The target is a putative iojap-like protein from Gardnerella vaginalis. Its binding site combines a helical stretch carrying Y103, L108 and W109 with strands that supply M40, W82, S84 and Y93. Loops add M34 and L35, the acidic E74 and E75, and the basic R104.

Target sequence: MAVSEKSFNSVRIAVAAAYRLKATNIQAFDVSNMLRKDIMLVIIVPNEDQVSAVSDEIEKYLYIKENKRKPIPEETSKLSQWFSLDYGDFVVYVVCEDAIPVYRLDNLWNGLPCIDLRLPRHA

The starting design is a 72-residue minibinder that meets this site mainly through helix 3, with help from helix 1.

Starting sequence: SDRLKSLLKIVKEFKEKDPEFAEELSPLIRQLREAIKAKDEGLLSEEEETKIFYEIAYELMEVIKKIARANN

Computed backbone of the complex, before any changes:
């Protein structure tokens, strides 16, 4: 299976939104061969204020640029140290770096194939 | 099998610490044990092992979110 152009373009919108708020620890993983999703986007931020701020910016720009697109509603999407935004074909995790050791998250996505977000794809 | 065993240890630690989530964590433990057995018997390719690992890791992340919410 392969990552669709649609998913890649949506993730570039999300990454651009995160960049506007100076987030720099951003990894996109190709999960199309493993999950019912194309991309897992992981953004690690230094504090809880940035978890909510970066997540809100991403929701805002996907709403604006993708015809009022909203994430699939989920009860666990907004934790103080960890927002998850599930758009169906991709998921975004915005995680406070202090939460990584608390929830043992470093072993859960390490080793996944990375997508080079700098390659042009009509964005 | 080393990453499968490491993940199994992590899931067991969550189950011990958060026993109210045993119904969601026990199936992950069973799946990991079956995958480890299959790998030890030479019945699991590296590609299949990788897929199983990240499928279970993703399911574990969903349970961890529930644990984190409950502990808030």
């Amino acid at each position: 299976m392969a990552v669709s152009e649609k998913s890649f373009n949506s993730v570039r919108i999300a990454v651009a939104a995160a960049y506007r708020l100076k987030a720099t620890n951003i990894q996109a993983f190709d999960v199309s061969n493993m999950l019912r999703k194309d991309i897992m986007l992981v953004i690690i931020v230094p504090n809880e204020d940035q978890v909510s701020a970066v997540s809100d910016e991403i929701e805002k720009y996907l709403y604006i640029k993708e015809n009022k697109r909203k994430p699939i509603p989920e009860e666990t999407s907004k934790l103080s140290q960890w927002f998850s935004l599930d758009y169906g074909d991709f998921v975004v995790y915005v995680v406070c770096e202090d939460a990584i050791p608390v929830y043992r998250l470093d072993n859960l996505w390490n080793g996944l194939p990375c997508i080079d977000l700098r390659l042009p794809r009509h964005a | 099998s080393d990453r499968l065993k490491s993940l199994l240890k992590i899931v067991k630690e969550f189950k011990e610490k958060d026993p109210e989530f045993a119904e969601e964590l026990s199936p992950l433990i069973r799946q990991l044990r079956e995958a480890i057995k299959a790998k030890d018997e030479g019945l699991l390719s590296e590609e299949e092992e990788t897929k199983i690992f990240y499928e279970i890791a993703y399911e574990l992340m969903e349970v961890i979110k529930k644990i984190a919410r409950a502990n808030n």

All structures and binding effects here come from computation rather than measurement. Each candidate mutates the binder and is compared with the best design so far, initially the starting one.

## Candidate 1: A68E

In helix 3, A68 rests against the target's Y103. What happens with A68E?

Prediction: The candidate ranks lower. E68 keeps the Y103 contact and hydrogen-bonds to the backbone of target Q81, but the binder's R69 loses its salt bridge with E75, which may outweigh the gain.

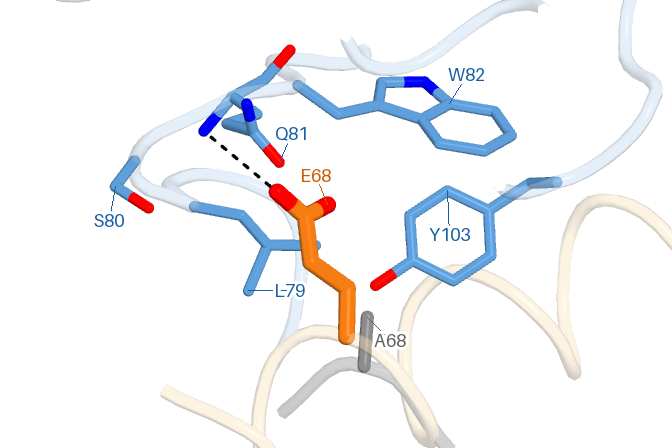
A68E near target Q81 and Y103, with the old side chain gray, the new one orange and target residues blue. These views use one predicted model apiece and draw its polar contacts as dashes; only those that persist from model to model count as bonds in the text.

## Candidate 2: R69E

R69, next along the helix, touches the target's L79 and forms a salt bridge with E75. How does R69E fare?

Prediction: It ranks far lower, with no reliable bound structure. Placing a negative charge beside E75 probably turns attraction into repulsion.

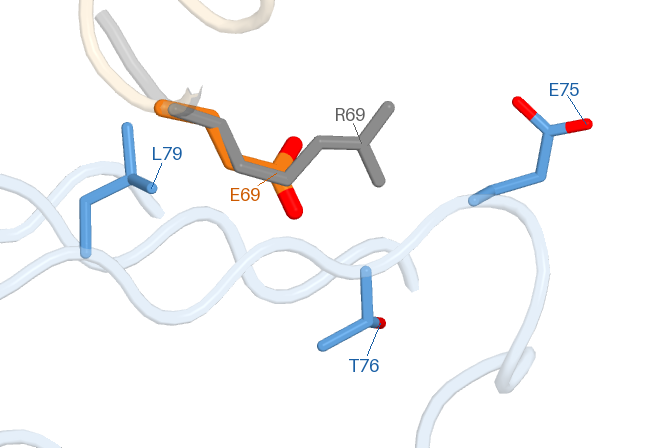
R69E with target E75, T76 and L79.

## Candidate 3: D18H, K39E, K65E

Loop residue D18 and helix 2's K39 make no lasting target contact. K65, in helix 3, pairs with the target's E74, hydrogen-bonds to S84 and touches T76, L79 and W82. What do D18H, K39E and K65E do together?

Prediction: They are predicted to diminish binding. E65 hydrogen-bonds to S84 and touches W82 and F83, but the E74 salt bridge is gone. That loss is a plausible cause, though the other mutations could contribute.

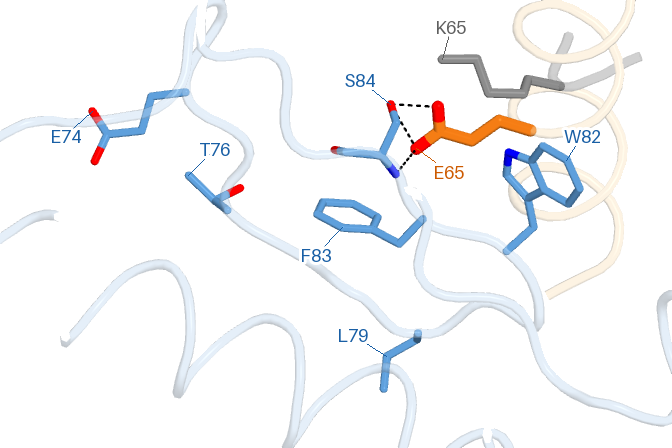
K65E with target E74, W82, F83 and S84.

## Candidate 4: Y54W, E55D, K65W

In helix 3, Y54 lies against the target's M34, W109 and L112 and hydrogen-bonds to the backbone of N110 and L112. E55 grazes M34 and L35, while K65 pairs with E74. What follows from Y54W, E55D and K65W?

Prediction: The ranking is far lower, and no dependable complex emerges. Two bulky tryptophans may crowd the interface, and W65 cannot form a salt bridge, but the effects are inseparable.

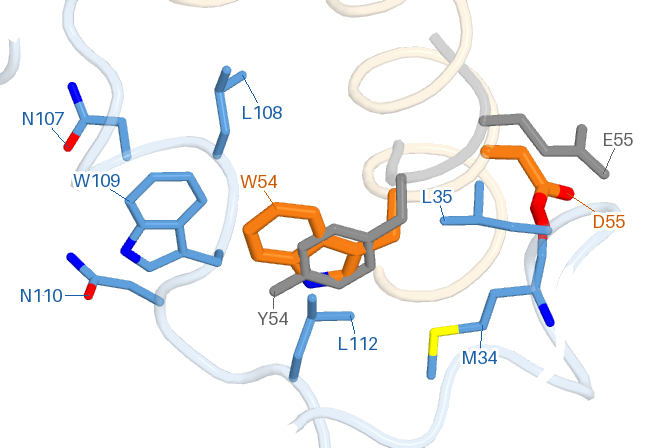
Y54W and E55D near target M34, L35, W109 and L112.

## Candidate 5: I64M

Helix 3's I64 touches two target aromatics, W82 and Y103. How does I64M compare?

Prediction: It ranks lower. Methionine reaches the same partners, so the contacts offer no explanation; perhaps the stiffer, branched isoleucine fits better.

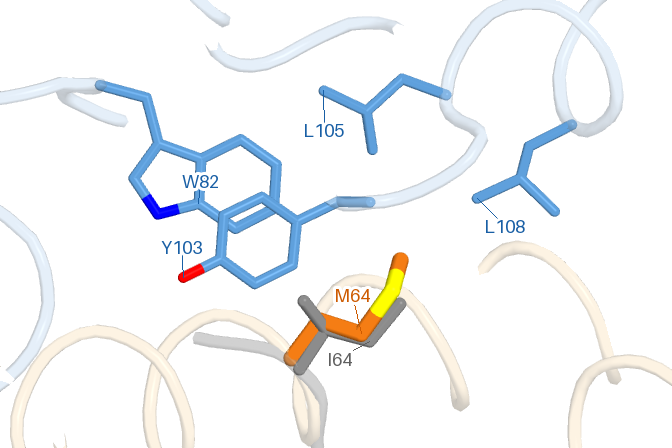
I64M with target W82 and Y103.

## Candidate 6: E55M, A57P, E62S

Along helix 3, E55 skims the target's M34 and L35, A57 meets L108, and E62 sits near the like-charged E74. What comes of E55M, A57P and E62S?

Prediction: The trio is predicted to diminish binding greatly, leaving the binder's placement uncertain. Proline breaks a helix's backbone hydrogen bonding, so A57P is the likeliest suspect, though it is not tested alone.

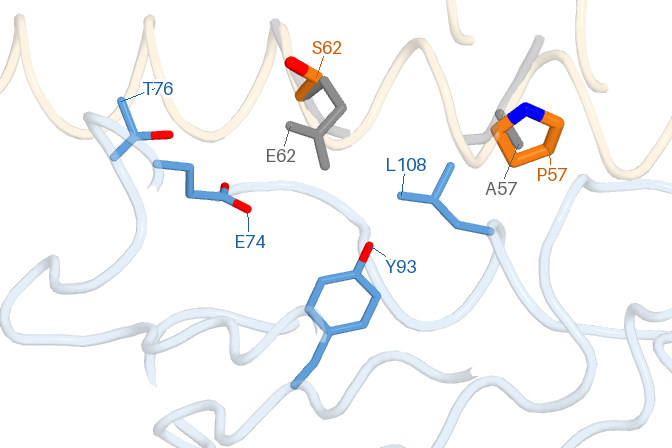
A57P and E62S near target E74 and L108.

## Candidate 7: E13R

From helix 1, E13 forms a salt bridge with the target's R104. What does E13R do?

Prediction: This candidate ranks far lower and yields no trustworthy binding mode. Two arginines would face each other, probably repelling where opposite charges had paired.

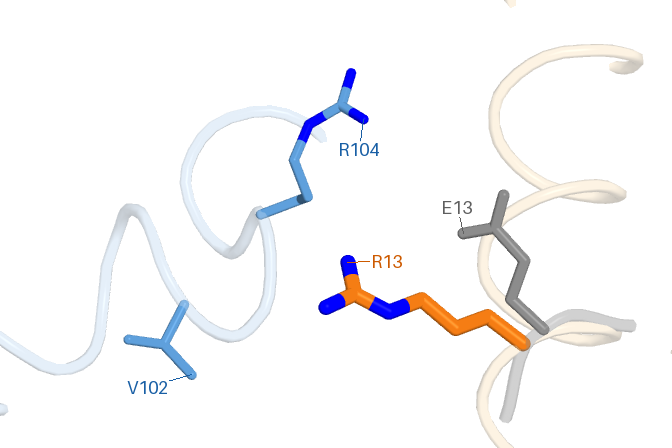
E13R with target V102 and R104.

## Candidate 8: L7A

L7, also in helix 1, only brushes the target's L108. How does the design respond to L7A?

Prediction: The mutation is predicted to diminish binding sharply. A7 has no steady target contact, and the binder's M61 loses touch with target M40. So small a direct contact hardly explains the drop; leucine may help hold the binder's helices in place.

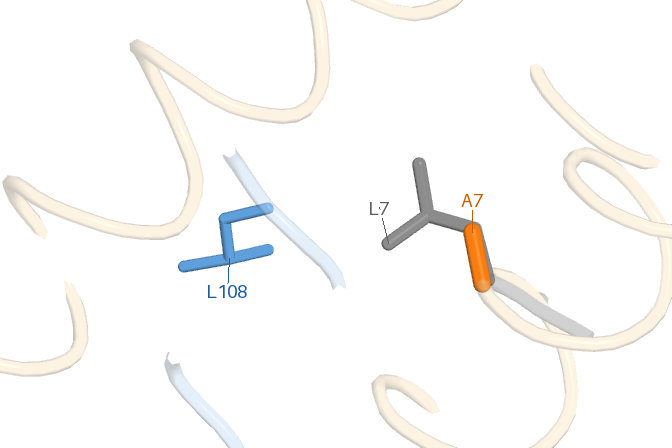
L7A beside target L108.

## Candidate 9: E55Q

E55 makes only glancing contact with the target's M34 and L35. What is the effect of E55Q?

Prediction: It is predicted to boost binding. Q55 hydrogen-bonds to the backbone of M34. Glutamine is about glutamate's size, but its neutral amide can donate a hydrogen bond, which likely suits this loop. E55Q is carried forward into the best design so far.

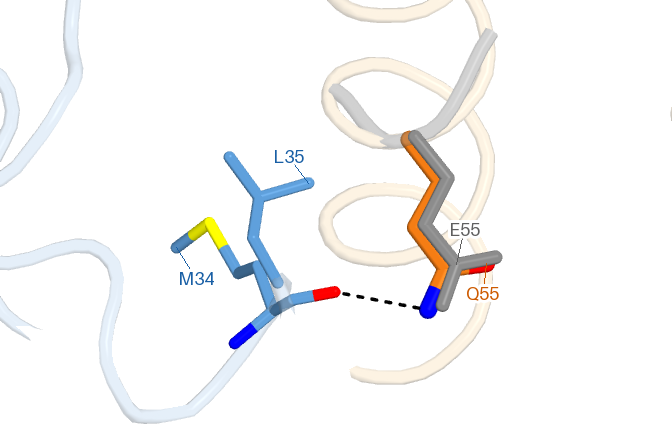
E55Q with target M34 and L35.

## Candidate 10: K51L, L60F, K65P

In helix 3, K51 grazes the target's N33 and M34, L60 meets L108, and K65 bridges to E74. Where do K51L, L60F and K65P leave the design?

Prediction: It ranks lower. L51 gains firmer contact with M34, but F60 only skims Y103 and L108, and P65 retains just W82. The lost salt bridge and a proline in the helix may both count against it.

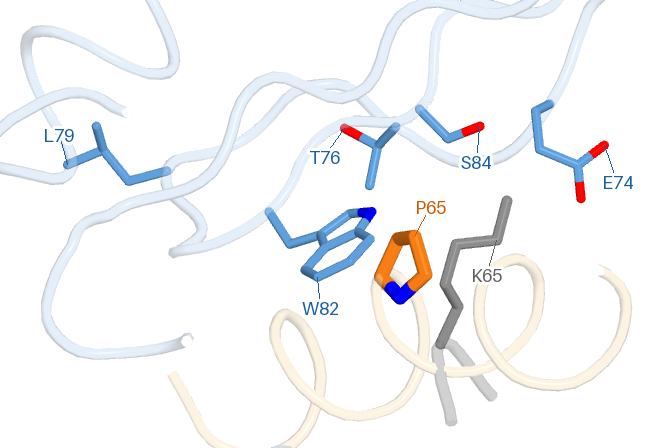
K65P with target E74, W82 and S84.

## Candidate 11: E13D, L60I, R69Y

E13 pairs with the target's R104, and L60 leans on L108. R69 now touches E75 and L79 and hydrogen-bonds to E75's backbone. What about E13D, L60I and R69Y?

Prediction: Together they are predicted to diminish binding. D13 keeps the salt bridge, but I60 loses L108, and Y69 lies against E75, T76 and L79 without the hydrogen bond. Either loss could be responsible.

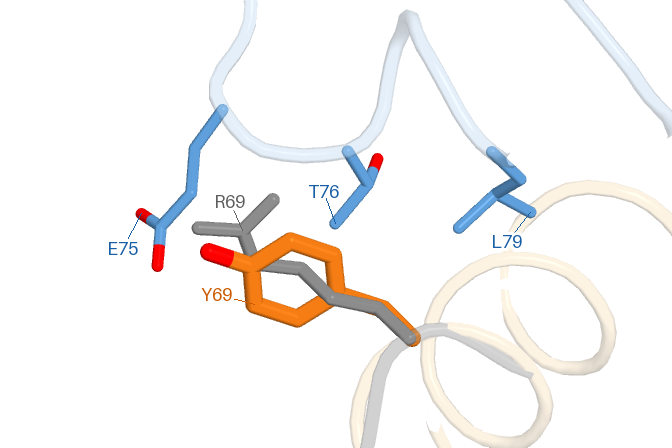
R69Y with target E75, T76 and L79.

## Candidate 12: I10M, E62R, K65R

Helix 1's I10 touches the target's R104 and N107. E62 sits close to E74, the salt-bridge partner of K65. How do I10M, E62R and K65R perform?

Prediction: The combination ranks higher. M10 contacts R104 and L108, while R65 keeps the E74 bridge and lies against L79, W82 and S84. R62 has no steady partner but removes a negative charge near E74. Relieved repulsion and added nonpolar contact may both help, though no mutation can be credited alone. All three join E55Q in the best design so far.

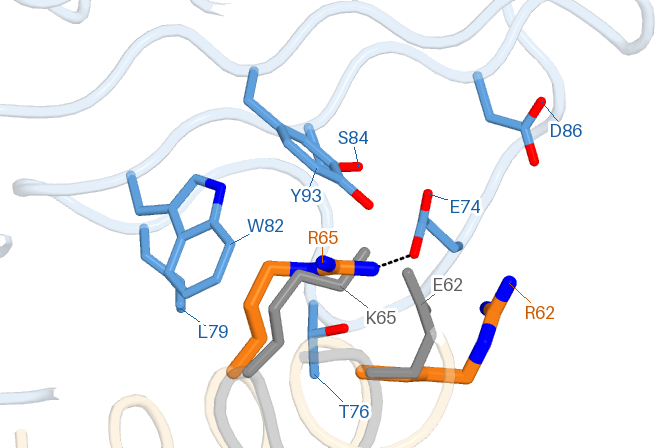
K65R and E62R near target E74, L79, W82 and S84.

## Candidate 13: K51I, M61V, K66Q

K51 now touches the target's M34, and K66 brushes T76. Between them in helix 3, M61 nestles among M40, W82, Y93, L108 and W109. What results from K51I, M61V and K66Q?

Prediction: This set ranks lower. I51 and Q66 keep similar contacts, while V61 no longer reaches M40 or W109. Valine is probably too short for this hydrophobic pocket.

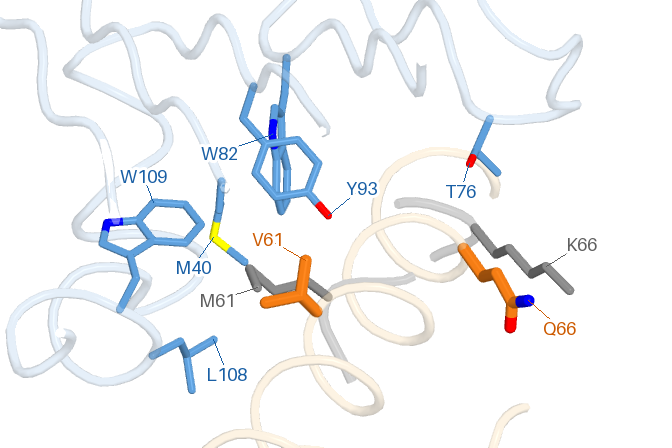
M61V and K66Q with target M40, T76, W82, Y93, L108 and W109.

## Candidate 14: E13Q, F53V, R65E

E13 and R65 form salt bridges with the target's R104 and E74, respectively, and helix 3's F53 grazes N107. What happens with E13Q, F53V and R65E?

Prediction: They are predicted to diminish binding substantially. Q13 hydrogen-bonds to R104, E65 does so to W82 and S84, and V53 has no lasting contact. Losing both salt bridges likely matters, even though the binder's R62 gains one with E75.

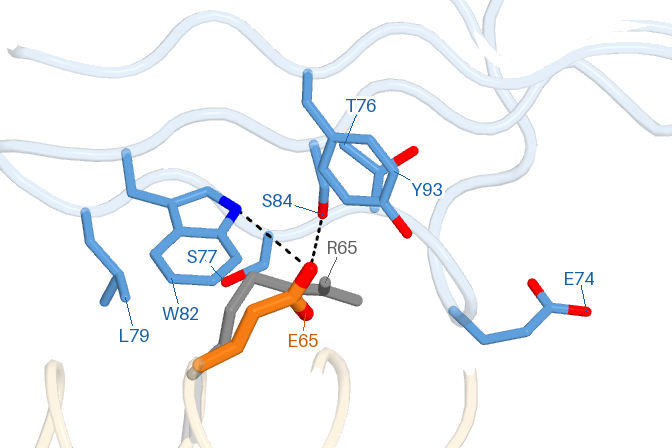
R65E with target E74, W82 and S84.

## Candidate 15: Y54P, Y58Q, A68F

Y54 now contacts the target's M34, L108, W109 and L112. A turn away, Y58 covers L35, K37 and M40, while A68 meets Y103. How do Y54P, Y58Q and A68F fare?

Prediction: The candidate ranks far lower, without a convincing bound arrangement. Removing two aromatic anchors and adding a proline are plausible causes, and F68 may be too bulky.

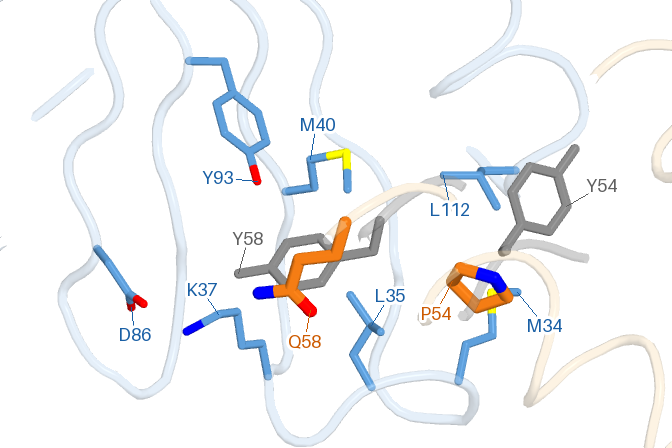
Y54P and Y58Q near target M34, L35, K37, M40 and L112.

## Candidate 16: A57V

A57 sits against the target's L108. What does A57V change?

Prediction: It ranks lower. V57 still touches L108, but the binder's Y54 and L60 lose that contact, and M61 loses M40. The larger side chain may wedge the helix away from the target.

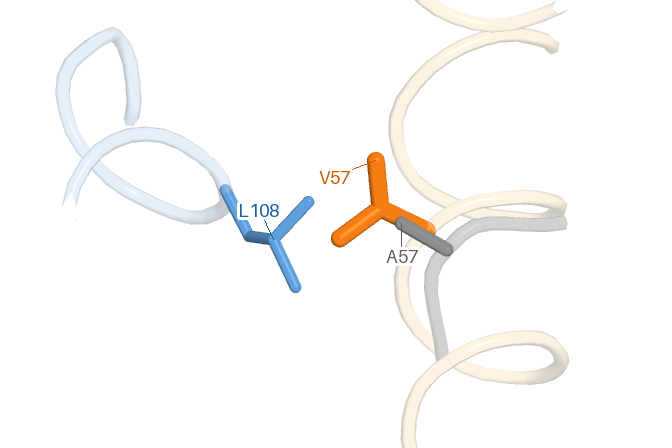
A57V beside target L108.

## What the target wants

The best design overall is candidate 12, carrying I10M, E55Q, E62R and K65R. It ranks far higher than the start, with a confidently predicted interface.

Final sequence: SDRLKSLLKMVKEFKEKDPEFAEELSPLIRQLREAIKAKDEGLLSEEEETKIFYQIAYELMRVIRKIARANN

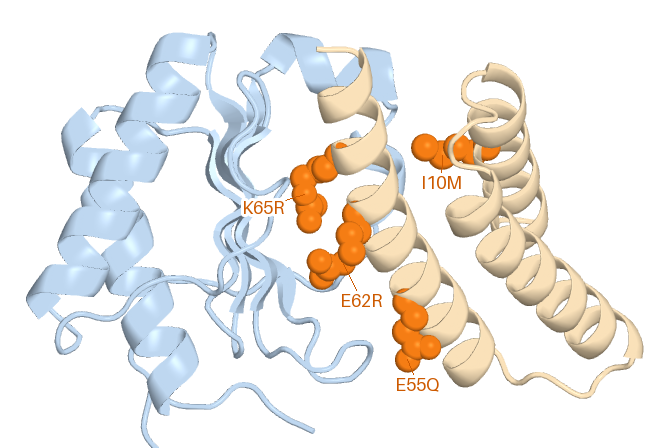
The final complex, with the target pale blue, the binder pale orange and side chains that differ from the start as orange spheres.

The predictions favor a largely hydrophobic face on the binder's helix 3: tyrosines at 54 and 58, leucine at 60, a long methionine at 61 and isoleucine at 64. These cover the target's surface from M34 and L35 across to W82, Y103 and L108, with M10 and F14 contributing from helix 1. Alanine is preferred to the alternatives tried at 57 and 68, and L7 is worth keeping despite its faint contact.

Around that face, they favor complementary polar groups on the binder: an acid at 13 for the target's R104, positive side chains at 65 and 69 for E74 and E75, and glutamine at 55 for the backbone of M34. Dropping the acid at 62 may also help. The changes to avoid are like charges facing these target residues, extra bulk at 57 and, on the evidence of combined mutations, a shorter side chain at 61 or proline within helix 3.